# Antibody variants against ribosomal protein L7Ae

The target is the archaeal 50S ribosomal protein L7Ae: MAEISKEIVDKIYEAIEVAKATGRIKKGSNEVTKAIEKGMAKLVAIAKNVNPPEITMHIPLLSKEKDVLCVEVPSKEELGAAAGISVGTASIAIVEEGEAKNIVKEIIKKLKE

The starting antibody Fv, with VH and VL each numbered sequentially, is: VH: QVQLQESGPGLVKPSETLSLTCTVSGFNVKYYPLHWVRQAPGKGLEWLGVIQPGGITAYNTPFTSRLTISVDTSKNQFSLKLSSVTAADTAVYYCARQRAGYLLHWGQGTLVTVSS VL: EIVLTQSPDFQSVTPKEKVTITCRASQSVYSLLHWYQQKPDQSPKLLIKHATTLASGIPSRFSGSGSGTDFTLTINSLEAEDAATYYCQQNLDGRGTFGQGTKLEIK

Structure prediction before any mutation:
Amino acid sequence: MAEISKEIVDKIYEAIEVAKATGRIKKGSNEVTKAIEKGMAKLVAIAKNVNPPEITMHIPLLSKEKDVLCVEVPSKEELGAAAGISVGTASIAIVEEGEAKNIVKEIIKKLKE
Amino acid sequence: QVQLQESGPGLVKPSETLSLTCTVSGFNVKYYPLHWVRQAPGKGLEWLGVIQPGGITAYNTPFTSRLTISVDTSKNQFSLKLSSVTAADTAVYYCARQRAGYLLHWGQGTLVTVSS
Amino acid sequence: EIVLTQSPDFQSVTPKEKVTITCRASQSVYSLLHWYQQKPDQSPKLLIKHATTLASGIPSRFSGSGSGTDFTLTINSLEAEDAATYYCQQNLDGRGTFGQGTKLEIK
């Protein structure tokens, strides 16, 4: 599995920030799982430093089954900060992109290359 | 690329209101938390406050009665008003854009002198 | 209210030396602690984000460590251009509280 560059990680955080401000995001493993299952997720991010790892272990496979891009970012604290959560979050789903639509398209394009 | 630039009067009289504007380019002010930070001559950085997307503000405790931070999305600007100034408010004032919790982009700063 | 206390306030250092600066938070800020460099007459510049992650374009001689209440900024093999004032800053509560600063001067 190829490592995601710092530039792409920063774009993922930007997509989350813009979607939070102009669209809608879901926060936390349970809410993200529900969003994927319902076909609502446009992009899913999970944190690498989650303890225990079982909190997010199912999300990559579930995302693949639902044809949703799932990306791994280094830190639940950084992911939480992008989503406006002070203590961090294990996962985020963008469910309404709002003005982040082109940012999300660029992320998907770059990760398929 | 991303740029922020502070503007406003360099000299303000005691008891009056200090008013500054931050003009930005390369991003939309409505997407990101936006901060004001100041630095008195020879002193450290002092956080003044933040305005969140959606307009919610938080101010450093000593300034809660005197400080207003606002956003003008039509001009892509945000601003600071600090009322009832004294010589202690003489400082370089910086505007800054937050990304994922940290202040990544800063203006060059503008010196405001409060002369008694 | 979260207070950040840096140590030392001032340090005179020799090029090529390893330098450490500490920041202690009055309560846990997890990893939401950031380091900035400010040279005279310049705006602050982000060095380290989220306690340990090097900001884009920052030389690898800078590193950060710590979590919770105790944090360290390290400069391995100090360069002359590293003479500056260094600040830690927390964002746990959405408020951008800064430490008082640490000034480094070159001998």

All structures and outcomes here are computed, so each verdict reflects how a predicted interface is rated and nothing is measured at the bench.

## The VH loops and the target's acidic helices

Trial 1 makes the change VH Y102->L in CDR-H3, and the calculation strongly favors it. The tyrosine only grazes target D10, and the leucine only grazes target E78. The larger differences lie nearby: VH R99 gains a salt bridge to target D10, while the framework residue VL K49 switches its bridge from target D10 to E78. Removing the bulky ring may let these charges pair more comfortably. This variant becomes the running best.

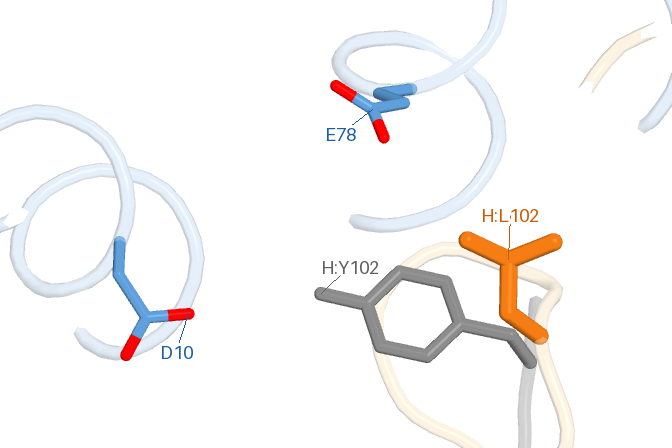
VH Y102->L is shown with the old side chain in gray, the new one in orange, and target D10 and E78 in blue. Throughout, dashed lines are the polar contacts of just the one model drawn; only those that persist from model to model count as bonds in the text.

Trial 2, VH P53->E in CDR-H2, is strongly disfavored. The proline lightly brushes target A21, and the glutamate cannot be placed reliably. So slight a contact does not explain the loss, although proline may help hold the loop's shape.

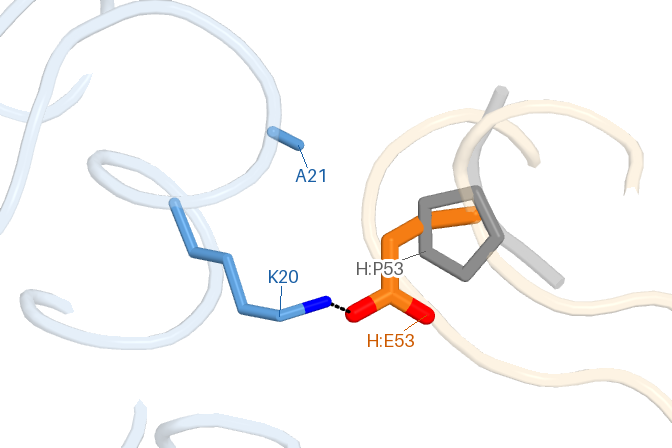
VH P53->E is shown beside target K20 and A21.

In trial 3, VH Y32->H in CDR-H1 is also heavily disfavored. The tyrosine hydrogen-bonds to target E14 and rests against target E17. Histidine keeps that packing and moves its hydrogen bond to E17, while VH A100 gains contact with target Y13. These contacts show no obvious defect; perhaps a smaller, more polar ring suits the site less well.

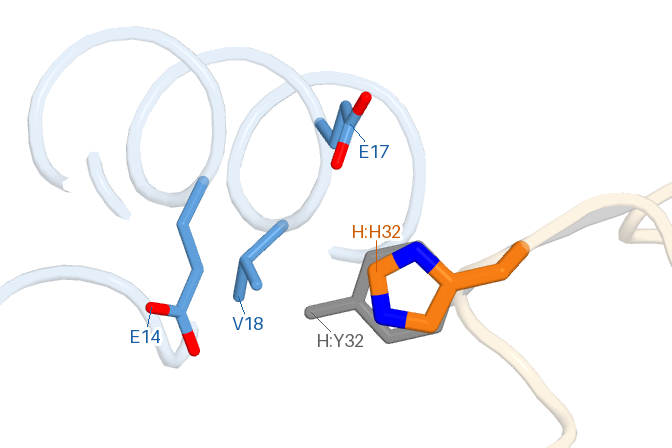
VH Y32->H is shown with target E14, E17 and V18.

Trial 4 puts VH R99->Q into CDR-H3, which the calculation disfavors by a wide margin. The arginine forms salt bridges with target D10 and E17, hydrogen-bonds to the D10 backbone and lies against E17. The glutamine's position is uncertain, but a shorter, neutral side chain cannot supply those salt bridges, which probably accounts for the drop.

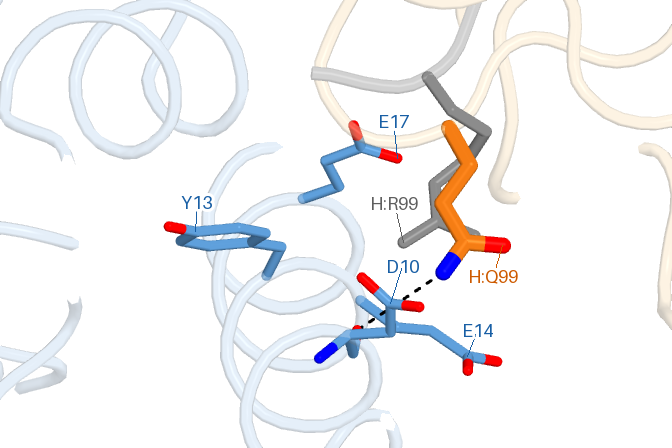
VH R99->Q is shown with target D10, Y13, E14 and E17.

Trial 5 tests VH Y32->F, which is favored and joins VH L102 in the running best. Without the hydroxyl, the hydrogen bond to target E14 disappears, yet the ring still covers target E17. VH R99 now leans on target E14 and VH A100 on target Y13, while VL Y30 loses contact with target V87. Histidine brings the same Y13 contact, so the likelier advantage is the nonpolar ring itself. A hydrogen bond need not repay the cost of stripping water from its partners.

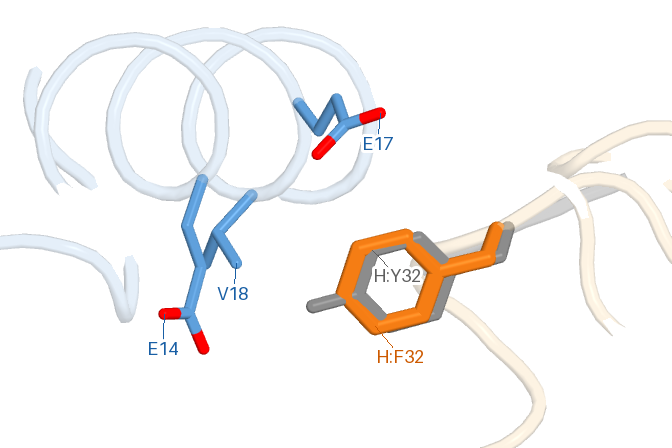
VH Y32->F is shown with target E14, E17 and V18.

## Around target E78 and target V18

The change in trial 6 is VH L102->E, and the calculation disfavors it. Where leucine sits at the fringe of target E78, glutamate brings one negative charge close to another, so repulsion is a plausible cause. The packing of VH R99 on target E14 and of VH A100 on target Y13 is also lost, although VH P53 settles against target A21.

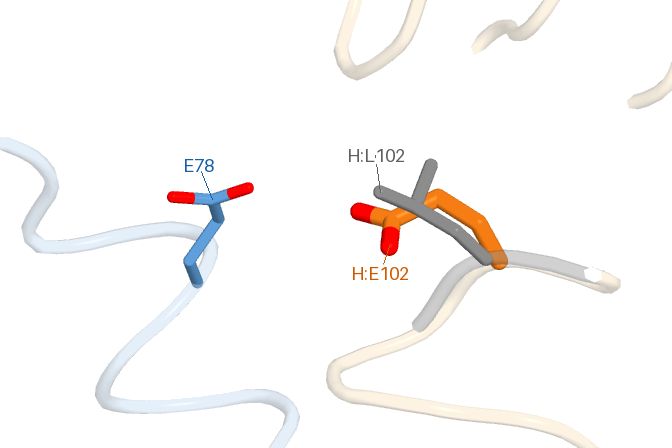
VH L102->E is shown beside target E78.

Trial 7, VH Y31->L in CDR-H1, is disfavored. The tyrosine spreads across target V18, T22 and E99 and hydrogen-bonds to that glutamate. Leucine retains only the V18 contact. It appears to satisfy the hydrophobic part of this patch while lacking the reach and polar tip needed for the rest.

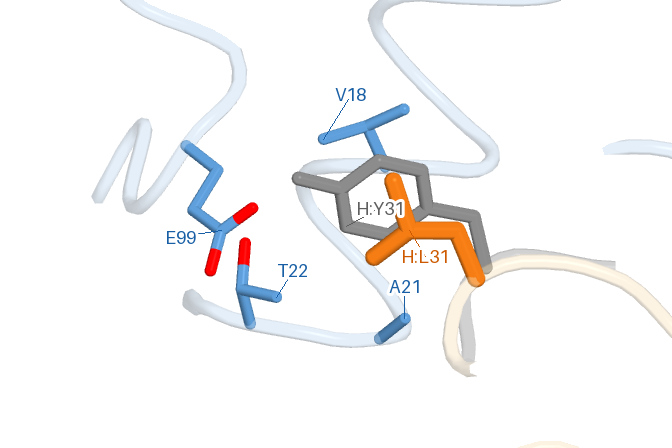
VH Y31->L is shown with target V18, A21, T22 and E99.

Trial 8 moves to CDR-L2 with VL H50->K, and the calculation comes out strongly against it. In the running best, the histidine lies against target E77 and E78, whereas the lysine has no dependable placement. A positive charge looks attractive beside glutamates, but the fit of a compact, flat ring may matter more here.

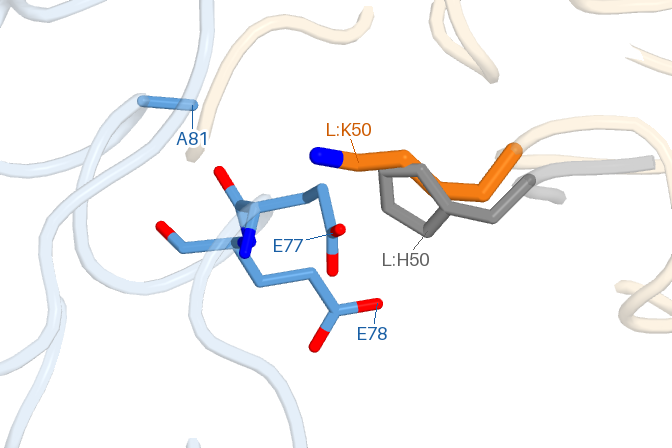
VL H50->K is shown with target E77, E78 and A81.

In trial 9, VH Y31->G is sharply disfavored. Glycine removes the entire side chain that engages target V18, T22 and E99, and the prediction leaves its location in doubt. The penalty exceeds that for leucine, consistent with losing even the V18 packing and perhaps loosening the loop.

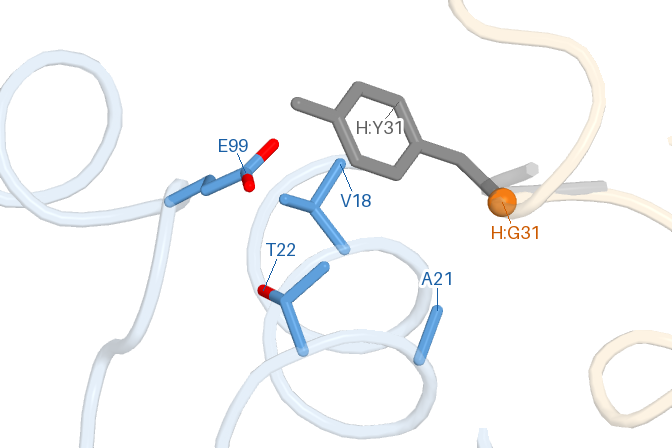
VH Y31->G is laid onto the earlier design's pose, with target V18, A21, T22 and E99.

## CDR-H1 and the VL loops

Trial 10 combines VH F32->R, VL L32->R in CDR-L1 and VL L92->G in CDR-L3, and the set is strongly disfavored. Beforehand, VH F32 rests on target E17, VL L32 rests on target E77, and the backbone of VL L92 hydrogen-bonds to target S86. None of the replacements is positioned with confidence. Lost nonpolar packing may outweigh any attraction to the acidic surface, but no single change can be blamed.

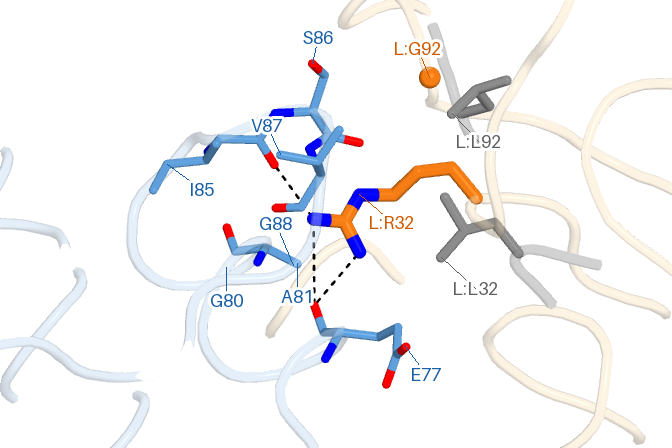
VL L32->R and VL L92->G are shown with target residues including E77, A81, S86 and V87.

Trial 11 tries VH Y31->E, which the calculation heavily disfavors. The tyrosine's contacts with target V18, T22 and E99 give way to an unresolved arrangement. Glutamate would offer little hydrophobic surface to V18 and could repel E99, again suggesting a need for a large, neutral side chain.

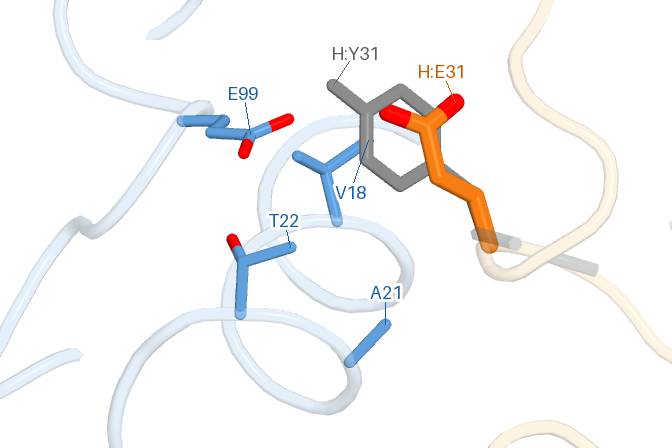
VH Y31->E is overlaid on the earlier design's pose, with target V18, A21, T22 and E99.

Trial 12 brings together VH K30->D, VH Y31->A and VH L102->I, and the result is greatly disfavored. In the running best, VH K30 forms a salt bridge with target E99, VH Y31 covers the adjoining patch, and VH L102 skims target E78. The new residues have no trustworthy geometry. Shortening VH Y31 is a reasonable suspect, given the other variants there, but its effect cannot be separated from the charge reversal or the isoleucine.

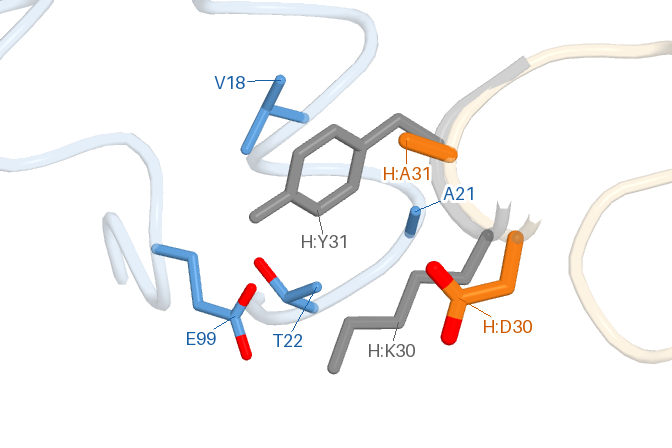
VH Y31->A and VH K30->D are laid onto the earlier design's pose, with target V18, A21, T22 and E99.

With VH F32->K, trial 13 is strongly disfavored as well. The ring that covers target E17 is gone, and where the lysine goes is unclear. Taken with the histidine and tyrosine variants, this suggests that the position needs a nonpolar aromatic face despite its acidic neighbors. Glutamate has methylene groups to pack against as well as a charge.

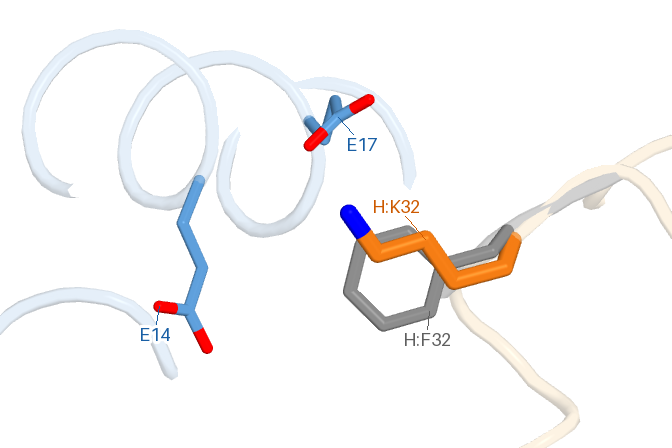
VH F32->K is overlaid on the earlier design's pose, with target E14 and E17.

## The target's S86 loop and the edge near A21

Trial 14 makes VL N91->H in CDR-L3, and the calculation disfavors it. Asparagine makes only glancing contact with target S86, and histidine does no more with target A81 and S86. Elsewhere, VL Y30 regains target V87 and VH A100 loses target Y13. These small shifts do not clearly explain the outcome.

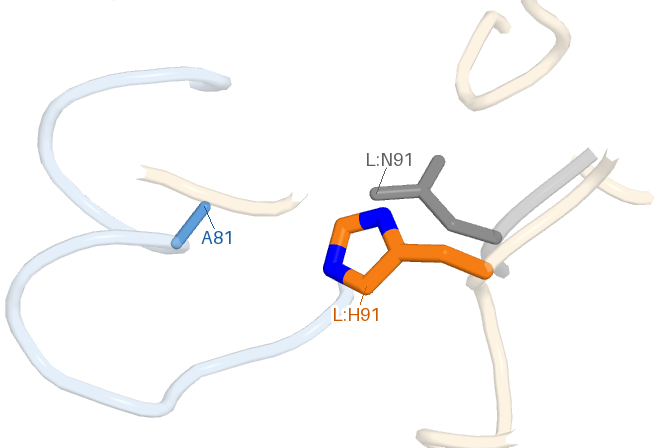
VL N91->H is shown beside target A81.

Trial 15 combines VH K30->G, VH Q52->E in CDR-H2 and VL L92->F, and the calculation is about indifferent. VH G30 gives up the salt bridge to target E99 and just brushes target A21, while VH position 52 has no consistent contact before or after. VL F92 keeps the backbone hydrogen bond to target S86 and adds packing on target V87. VH Y31 loses its hydrogen bond to target E99, but both it and VH P53 gain contact with target A21. Gains and losses may cancel, and the running best stands.

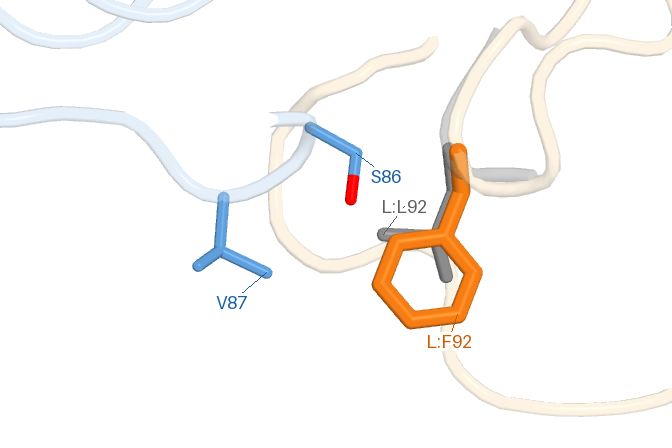
VL L92->F is shown with target S86 and V87.

Trial 16 takes VL L92->F alone, which is neither favored nor disfavored and is not carried forward. The backbone bond to target S86 persists, and the added contact with target V87 brings no clear benefit. By inference, the two VH changes of trial 15 also have little net effect as a pair.

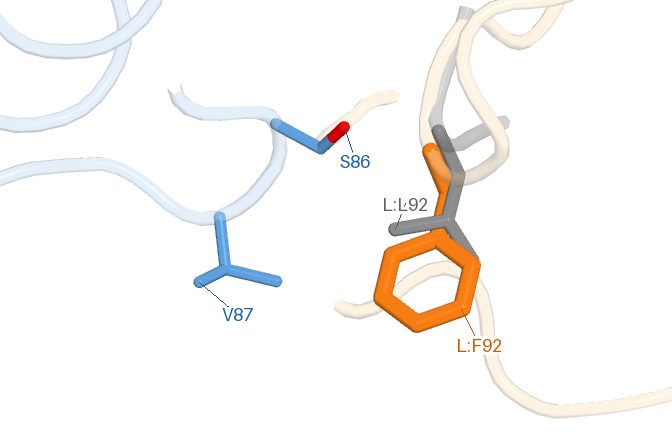
The single change VL L92->F is shown beside target S86 and V87.

Trial 17 combines VH G54->K in CDR-H2, VL L32->N and VL L92->Y; the calculation favors the set, which becomes the running best. VH K54 reaches target A21, where glycine makes no lasting contact, and VH P53 packs there too. VL N32 trades packing on target E77 for a hydrogen bond to the backbone of target S86. VL Y92 keeps its own backbone bond to S86 and now lies against that serine. VH A100 loses packing on target Y13 and E78. A closer fit at A21 and S86 may explain the gain, but the credit belongs to the group.

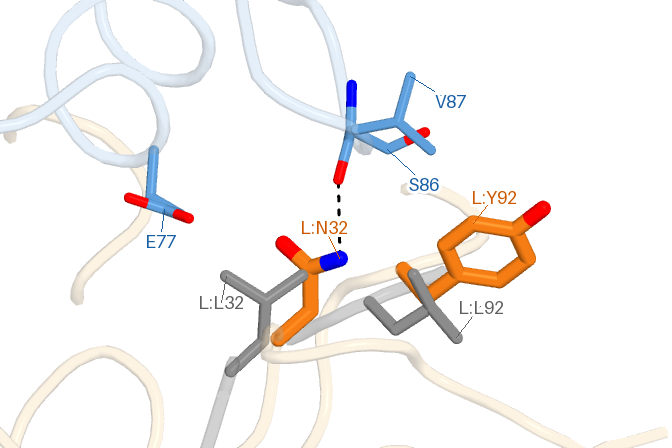
VL L92->Y and VL L32->N are shown with target E77, S86 and V87.

## The whole interface

The overall best is the design from trial 17, which carries VH Y32->F, G54->K and Y102->L together with VL L32->N and L92->Y. The calculation strongly favors it over the start, and its interface is predicted with confidence.

Its sequences are: VH: QVQLQESGPGLVKPSETLSLTCTVSGFNVKYFPLHWVRQAPGKGLEWLGVIQPKGITAYNTPFTSRLTISVDTSKNQFSLKLSSVTAADTAVYYCARQRAGLLLHWGQGTLVTVSS VL: EIVLTQSPDFQSVTPKEKVTITCRASQSVYSNLHWYQQKPDQSPKLLIKHATTLASGIPSRFSGSGSGTDFTLTINSLEAEDAATYYCQQNYDGRGTFGQGTKLEIK

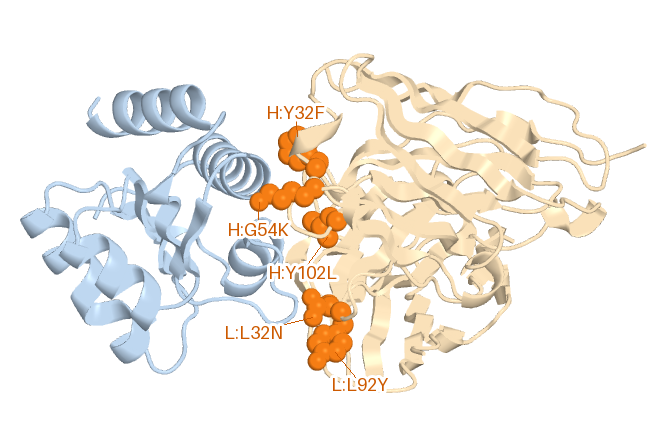
The final complex is shown with the target in pale blue, the binder in pale orange, and side chains that differ from the start as orange spheres.

Against L7Ae, the predictions favor an interface built on CDR-H1 and CDR-H3. VH R99 supplies a long, positive side chain that bridges target D10 and E17, while the VH A100 backbone also hydrogen-bonds to E17. VH position 32 does best with a nonpolar aromatic ring over that same glutamate, and VH position 31 with a tyrosine spanning target V18, T22 and E99. At VH position 102, leucine is preferred to both tyrosine and glutamate. The salt bridge from VH K30 appears less essential.

On the VL side, the favored design keeps H50 against target E77 and E78 and pairs K49 with E78. VL N32 and Y92 at target S86 are supported only as a set with VH K54 at target A21.

The predictions argue against shrinking VH Y31, neutralizing VH R99, putting glutamate at VH positions 31, 53 or 102, and placing histidine at VL position 91. They also disfavor exchanging the rings of VH F32 or VL H50 for lysine: acidic as this surface is, it seems to reward positive charge only where the side chain also fits.